Here is the target, a probable molybdenum cofactor guanylyltransferase from Cyanophyceae, possibly one domain of it: MPEDSPPAVVALILAGGNSRRMGSDKALVLWDGIPLLRRVAQVAAACADAVYILTPWPERYAPVVDPGWHLWRENVHSRDSVAEQHRGPLLAFQEGIRRLQTLAAPPEWILLLACDLPCLQEQVLGDWRQRLATLPPQTVAALPKSQRGWEPLCGFYRLAQLGSLESFLQAGGRSFQGWLSQVPTAILPLTVPDSGTESLERMLTNCNTPADLQLGGNLGRG

Enzymes of this family attach a GMP unit to the molybdenum cofactor.

Here is the starting binder, a 64-residue miniprotein: SDREEEFIEELMELIEDFIEEVQNAFRYFGSDESNEEKKEQLLNWLRKEFIENVEELIEEFLEQ

Structure prediction before any mutation:
Amino acid sequence: MPEDSPPAVVALILAGGNSRRMGSDKALVLWDGIPLLRRVAQVAAACADAVYILTPWPERYAPVVDPGWHLWRENVHSRDSVAEQHRGPLLAFQEGIRRLQTLAAPPEWILLLACDLPCLQEQVLGDWRQRLATLPPQTVAALPKSQRGWEPLCGFYRLAQLGSLESFLQAGGRSFQGWLSQVPTAILPLTVPDSGTESLERMLTNCNTPADLQLGGNLGRG
Amino acid sequence: SDREEEFIEELMELIEDFIEEVQNAFRYFGSDESNEEKKEQLLNWLRKEFIENVEELIEEFLEQ
């Protein structure tokens, strides 16, 4: 049989989920001369049919993103309680899911990404996207897994199966790891022929501090 | 007092964060005239955000 086209995928990038008096915004920190958000969005655009950025502050990021990418304003009120602050990215994802379901042509899969992944590789994401068509229809998520558990903000979620997240949150669920332990989740491979395990581990590295910038971005600064 | 020291420390953090964000905007957009509108847009947002944060900090201090 001829191979089918890859499944429909949109990227959802979560940016700026803290209070407005938090420290420097990591999304605007430069990595090799480019804001992290823009770097992640450019990789996502190469691997997805559309790019959505969900943020409380779309005006903040409009100057650094392409006009063809979609900036969505996140509803901050869903995070008013202290208990819900611990579930920040999970609640942002829930809002993104609800909005994606209202599109004229909702995607089959969501590529969910944190905005602070400076070493994200389009070749790896592309290879992962090609594997999605082989997954059983009940599969909820396809993600890399490390010693820390699932890596939920770098991977794919099947939109039709995400009612399970709504149920998990309604039952008082608090974390990605808790939710993902209860649903069929496929492991995405950490190696490609030319990359090895070391390359994938680097791809999952978050930029959290000025020291992280020194490890990854020094050549671009010179 | 401890309250006044905490206020000054938080204000200093706001100022340092603002300076860093402005520096990053200058570095990214440079002096290329094609980027001037986008640079101005971001700088205006950063200014509004900084002012709002400082006003909030002062209001919290005055409420004791």

All that follows, structures and outcomes alike, is computed; nothing here was measured in a laboratory.

The starting design lays two helices across the target. On helix 1, E10 forms a salt bridge with the target's R21, D17 rests on G23, E20 hydrogen-bonds to S24, and E21 reaches both R60 and the backbone of D25. Further along, N24 and R27 lie on L30, Y28 nestles among L30, I34, P35 and V64 while hydrogen-bonding to R38, and F29 covers P63. On helix 2, K38, Q41 and L42 also cover P63, W45 lies over W57, E59 and R60, and E49 pairs with R60. N53 sits on R21 and hydrogen-bonds to the backbone of R20, while E56 and E60 form salt bridges with R20 and R21. This design is the first reference.

The first mutant carries F29L + L42P + E60P. In the reference, binder residues F29 and L42 both lie against the target's P63, and E60 forms a salt bridge with R21. What is the expected affinity change for the F29L + L42P + E60P mutant?

Prediction: A large decrease. The model no longer settles on a clear way of binding, so no new contacts can be read. A likely reason is that proline disrupts helices, and two prolines enter helix 2 here, though the edits are not separated. The reference stays as it was.

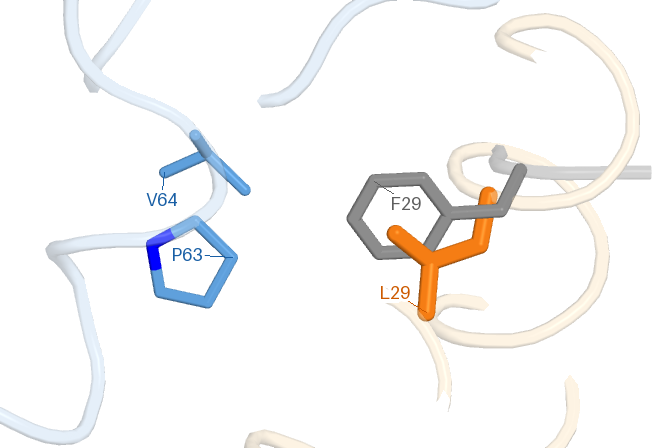
F29L beside the target's P63 and V64, with the old side chain in gray, the new one in orange and the target's residues in blue. Each close-up shows one of several predicted models, with close polar atoms joined by dashes; the discussion ignores those that don't recur across predictions.

Next comes a single edit, E21N, on helix 1. The old glutamate pairs with the target's R60 and hydrogen-bonds to the backbone of D25. How would you describe the impact of E21N on binding?

Prediction: Positive, most likely. N21 makes only light contact with G23 and R60, but elsewhere E10 gains a salt bridge with R20, and W45 and E49 now reach M22. Perhaps losing a negative charge close to the acidic D25 helps. E21N is carried forward into the new reference.

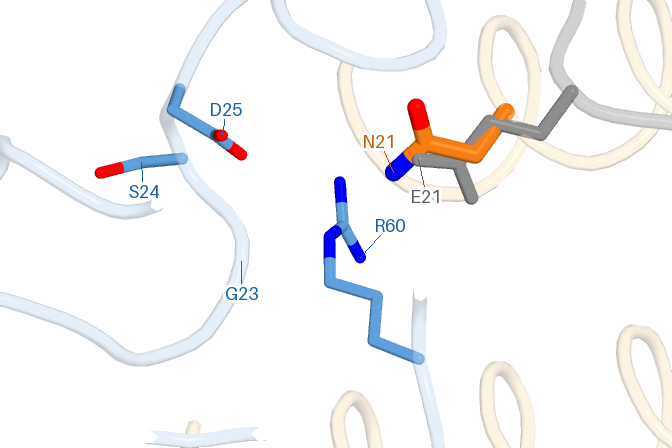
E21N beside the target's G23, S24, D25 and R60.

Now E10A + L14F, both on helix 1. E10 holds salt bridges with the target's R20 and R21, and L14 just grazes R21. Does this mutant hold on to the target more tightly?

Prediction: Seemingly not; its grip loosens greatly. The modelled binding mode is lost, and the new contacts with it. Alanine has no charge to offer the two arginines, which probably hurts, but the bulkier F14 may share the blame. The reference is unchanged.

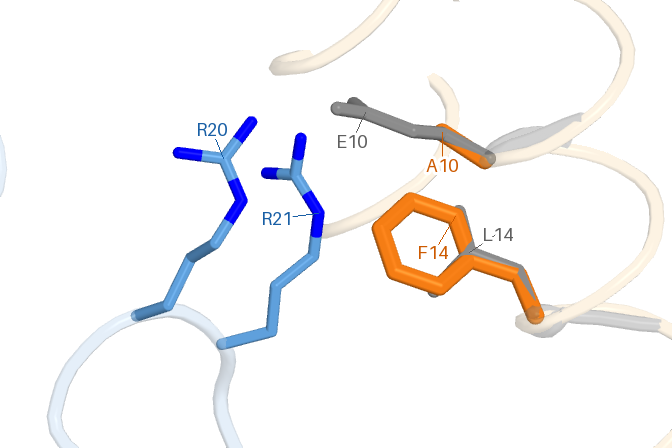
E10A and L14F, laid onto the earlier design's pose, beside the target's R20 and R21.

The next mutant is R3A + D17G + V22T, again on helix 1. R3 and V22 have no steady contact with the target, and D17 touches S24 only lightly. What is the expected affinity change?

Prediction: An increase. A3 and T22 still make no steady contact, and G17 brushes G23 and S24. Around them, L14 settles on R21, E20 hydrogen-bonds to S24, and N21 hydrogen-bonds to the backbone of G23, while E10 loses R20, and W45 and E52 lose M22. Glycine's small size may allow a better fit at position 17, though the three edits arrive together. All three join the reference.

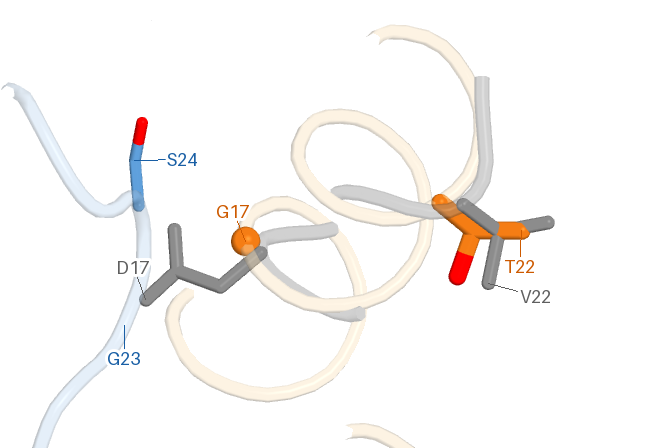
D17G and V22T beside the target's G23 and S24.

Helix 2 is next, with N53S + E60D. N53 lies on the target's R21, and E60 forms salt bridges with R20 and R21. How would you describe the impact of N53S + E60D on binding?

Prediction: Negative, most likely. S53 still lies on R21, D60 keeps both salt bridges, and N24 even gains a hydrogen bond to the backbone of L28. What disappears is E56's salt bridge with R21, which may account for part of the loss. The reference stays put.

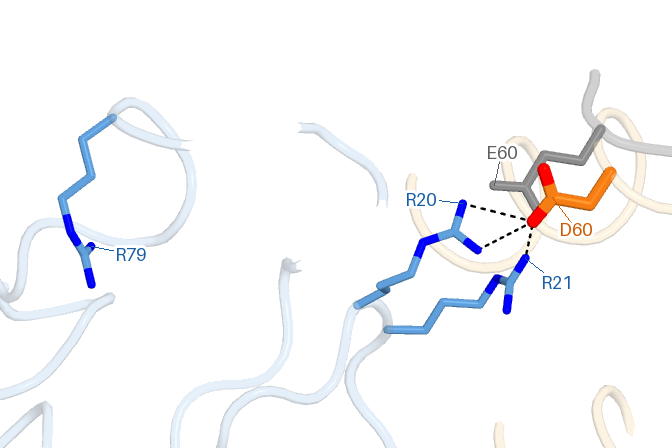
E60D beside the target's R20, R21 and R79.

Consider W45Q + E56D + E60D, so that E60D returns in new company. W45 lies over the target's E59 and R60, while E56 and E60 each pair with R20 and R21. Does this mutant hold on to the target more tightly?

Prediction: Seemingly yes. Q45 covers the same two residues, D56 and D60 keep their salt bridges, and L46 now lies on R60. A polar glutamine may suit the charged E59 and R60 better than tryptophan does, but no edit is isolated. All three are kept in the new reference.

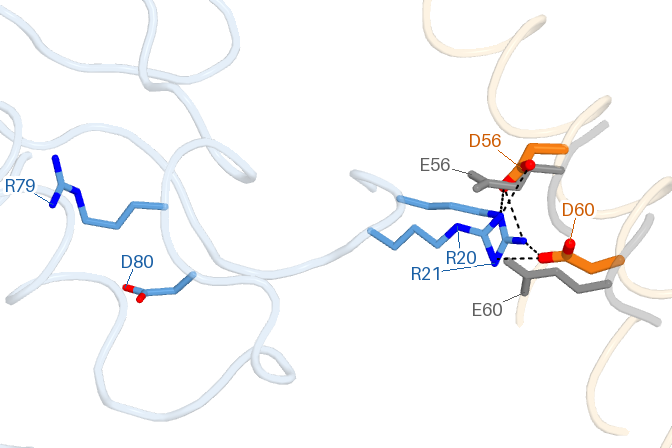
E56D and E60D beside the target's R20, R21, R79 and D80.

The next mutant is N24D + F29M + E49A. N24 lies on the target's L28 and L30, F29 on P63 and V64, and E49 forms a salt bridge with R60. What is the expected affinity change?

Prediction: A large decrease. No dependable pose survives, so the new side chains cannot be placed. One plausible factor is that E49A removes the charge that pairs with R60; the shares of the other two edits are unknown. The reference does not change.

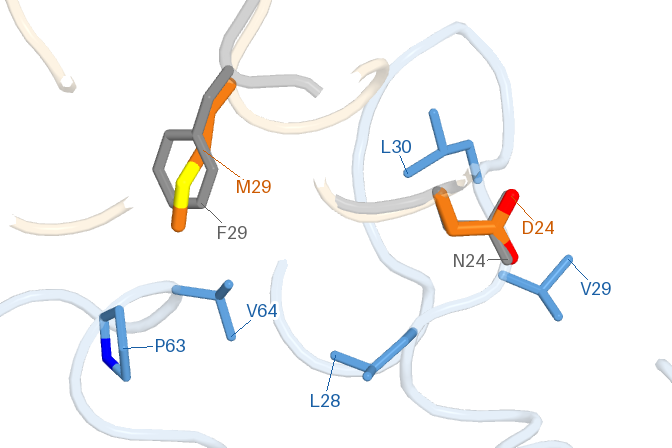
N24D and F29M, laid onto the earlier design's pose, beside the target's L28, V29, L30, P63 and V64.

D60E now reverses one earlier edit on its own. D60 forms salt bridges with the target's R20 and R21. How would you describe the impact of D60E on binding?

Prediction: Negligible, most likely. E60 keeps R21 but lets go of R20. N21 also leaves D25, and both D56's salt bridge with R21 and L57's contact there vanish. Since either residue carries a negative charge toward the arginines, the swap may matter little, although the lost contacts might have suggested worse. The reference keeps D60.

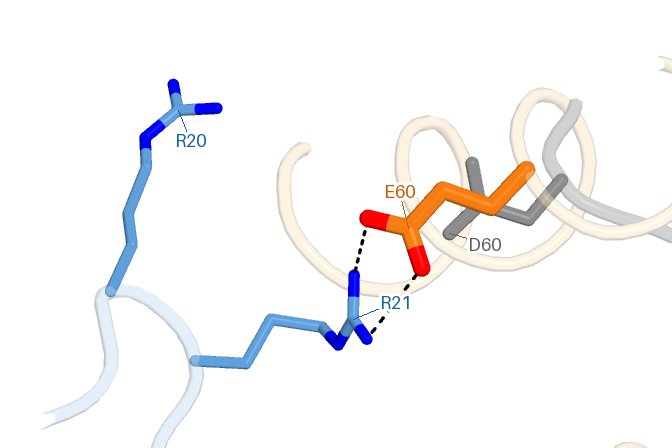
D60E beside the target's R20 and R21.

Here D60E comes back alongside two helix 1 edits: G17D + N24L + D60E. G17 brushes the target's G23 and S24, N24 lies on L28 and L30, and D60 pairs with R20 and R21. Does this mutant hold on to the target more tightly?

Prediction: Seemingly not; its grip loosens greatly. D17 lightly touches R20, M22, G23 and S24, L24 covers L28, V29 and L30, and E60 has no steady contact. E20 and E49 gain contacts with S24 and R60, but L14 leaves R21 and N21 loses G23's backbone and D25. Because D60E alone changes little, suspicion falls on G17D, N24L or the combination, with D17's extra bulk one possible cause. The reference stands.

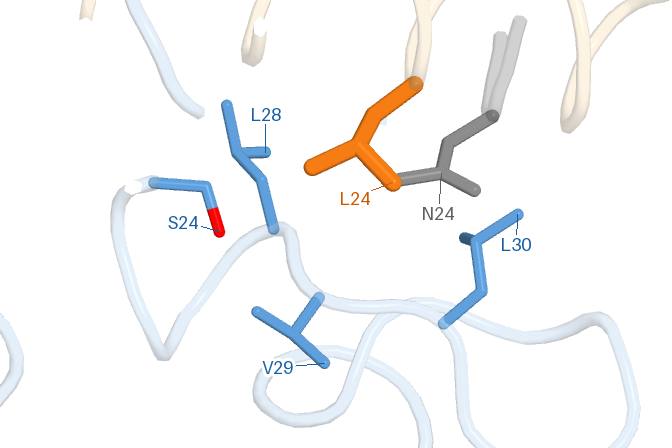
N24L beside the target's S24, L28, V29 and L30.

Next is Q41R + L46K + L57Q, all on helix 2. Q41 lies on the target's P63, L46 on R60 and L57 on R21. What is the expected affinity change?

Prediction: A large decrease. The binding mode dissolves in the model, leaving no contacts to compare. L46K would place a positive charge near R60, where like charges repel, and that is a reasonable suspect among the three. The reference is retained.

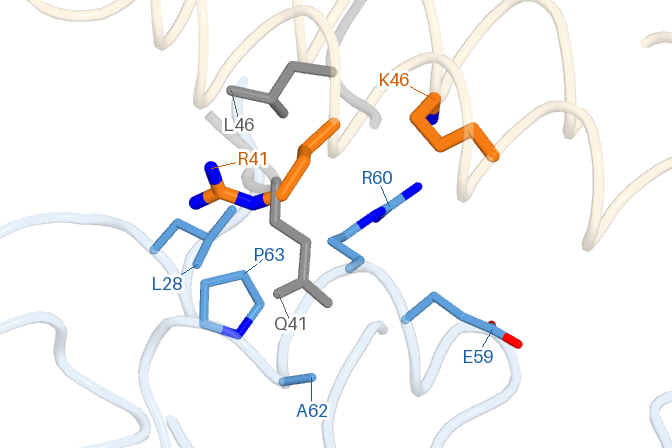
Q41R and L46K beside the target's L28, E59, R60, A62 and P63.

Now L14I + N53S, with N53S appearing a second time. Both old residues lie on the target's R21, one from each helix. How would you describe the impact of L14I + N53S on binding?

Prediction: Positive, most likely. I14 and S53 both stay on R21, and S53 adds a hydrogen bond to the backbone of M22, which may help. N53S was part of a weaker mutant earlier, so its value seems to depend on its surroundings. Both edits enter the reference.

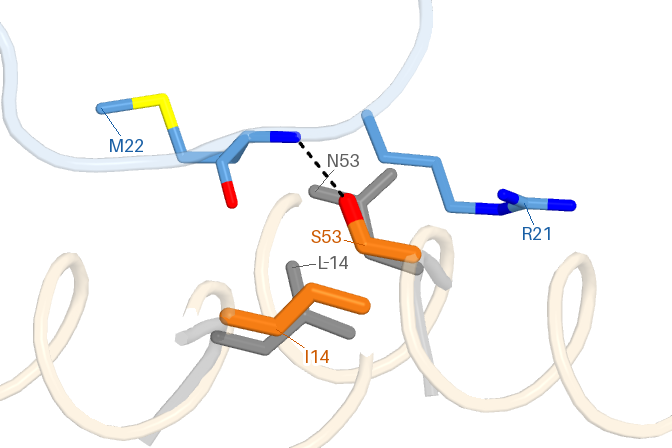
L14I and N53S beside the target's R21 and M22.

The next mutant is E20R + L57A. The binder's E20 hydrogen-bonds to the target's S24, and L57 lies on the target's R21. Does this mutant hold on to the target more tightly?

Prediction: Seemingly not; its grip loosens. The new arginine at binder position 20 only grazes S24, and A57 stays on R21. E10 now lies on R21 too, but D56 loses its salt bridges with both target arginines. Adding positive charge near an arginine-bearing loop is probably unhelpful, though L57A may contribute. The reference holds.

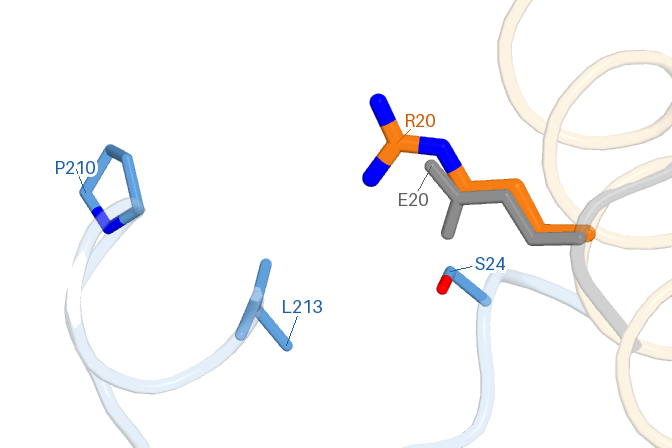
E20R beside the target's S24, P210 and L213.

D56K is tested alone. D56 forms salt bridges with the target's R20 and R21. What is the expected affinity change for the D56K mutant?

Prediction: A decrease. K56 has no steady contact with the target, and Y28 also loses I34. Since this is the only edit, the loss belongs to it, and the likely reason is charge: lysine is positive, like the two arginines it faces. The reference keeps D56.

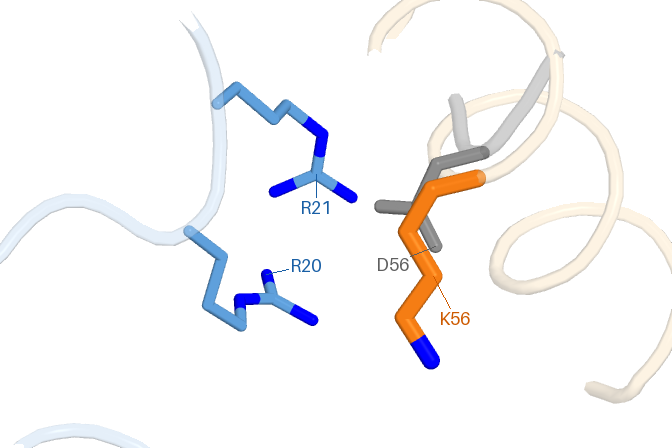
D56K beside the target's R20 and R21.

Now L42M + Q45R + L57V, on helix 2. L42 lies on the target's R60 and P63, Q45 on E59 and R60, and L57 on R21. How would you describe the impact of this mutant on binding?

Prediction: Negative, most likely. Yet M42 covers L28, P63 and V64, R45 and V57 keep their old partners, N24 gains a hydrogen bond to the backbone of L28, and D56 now also lies on R21. The contacts do not explain the drop; a positive R45 near R60 is one possible cause. The reference is unchanged.

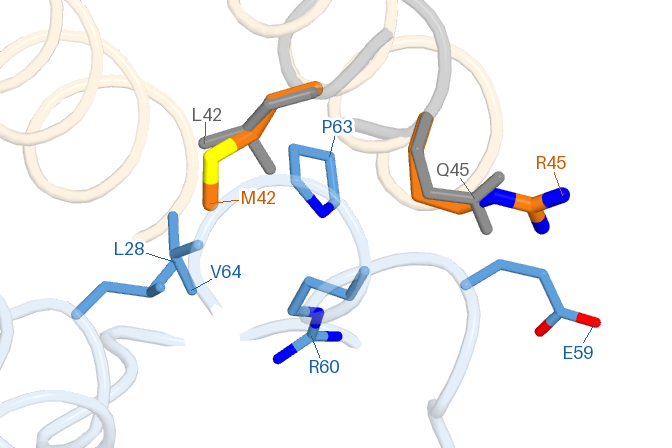
L42M and Q45R beside the target's L28, E59, R60, P63 and V64.

Finally, E10W + Y28I + Q41F. E10 forms a salt bridge with the target's R21, Y28 sits among L30, I34, P35 and V64 with a hydrogen bond to R38, and Q41 lies on P63. Does this mutant hold on to the target more tightly?

Prediction: Seemingly not; its grip loosens greatly. No trustworthy pose remains. Isoleucine cannot make tyrosine's side-chain hydrogen bond, and tryptophan lacks glutamate's charge, so either change could hurt. The reference stands as the overall best.

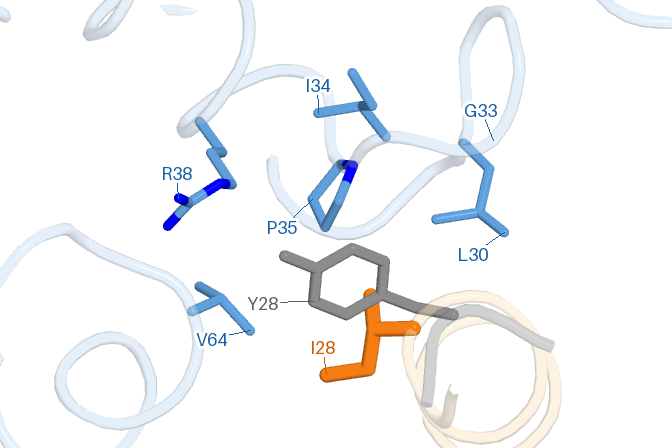
Y28I, laid onto the earlier design's pose, beside the target's L30, G33, I34, P35, R38 and V64.

The best design combines R3A + L14I + D17G + E21N + V22T + W45Q + N53S + E56D + E60D, and its binding is predicted to be far better than the start's: SDAEEEFIEELMEIIEGFIENTQNAFRYFGSDESNEEKKEQLLNQLRKEFIESVEDLIEDFLEQ

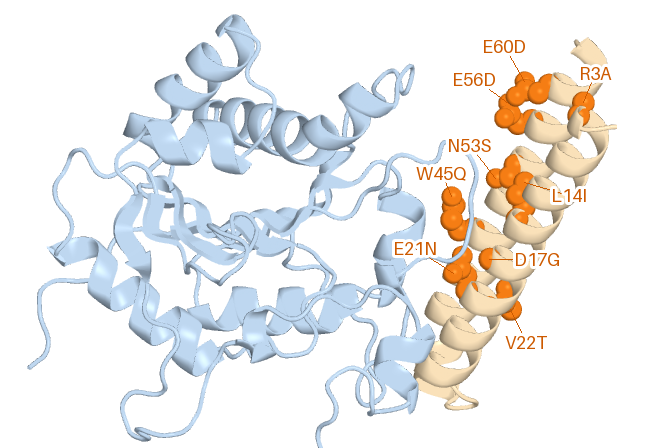
The whole final complex, with the target in pale blue, the binder in pale orange and the side chains that differ from the start as orange spheres.

What does this target want from a binder? Above all, the predictions favor negative charge facing R20 and R21, supplied by E10, D56 and D60. Position 56 gives the clearest evidence, because lysine there weakens predicted binding by itself; at 60, aspartate and glutamate score about equally when swapped alone. E49 plays a similar part against R60.

The predictions also favor keeping Y28, which combines an aromatic ring among L30, I34, P35 and V64 with a hydrogen bond to R38, and keeping F29, Q41 and L42 around P63. These positions changed only in groups, so their individual worth is uncertain. I14 and L57 give greasy cover to R21, while Q45 offers a polar side chain to E59 and R60.

Near G23 to D25, asparagine at 21 is favored over glutamate, E20 is best left in place, and a small residue at 17 looks suitable, though less surely. Serine at 53 is favored only in the later background.

What to avoid, on these predictions, is positive charge facing R20, R21 or R60, and proline within the helices. The first is best supported at position 56; the second rests on one mutant with several edits.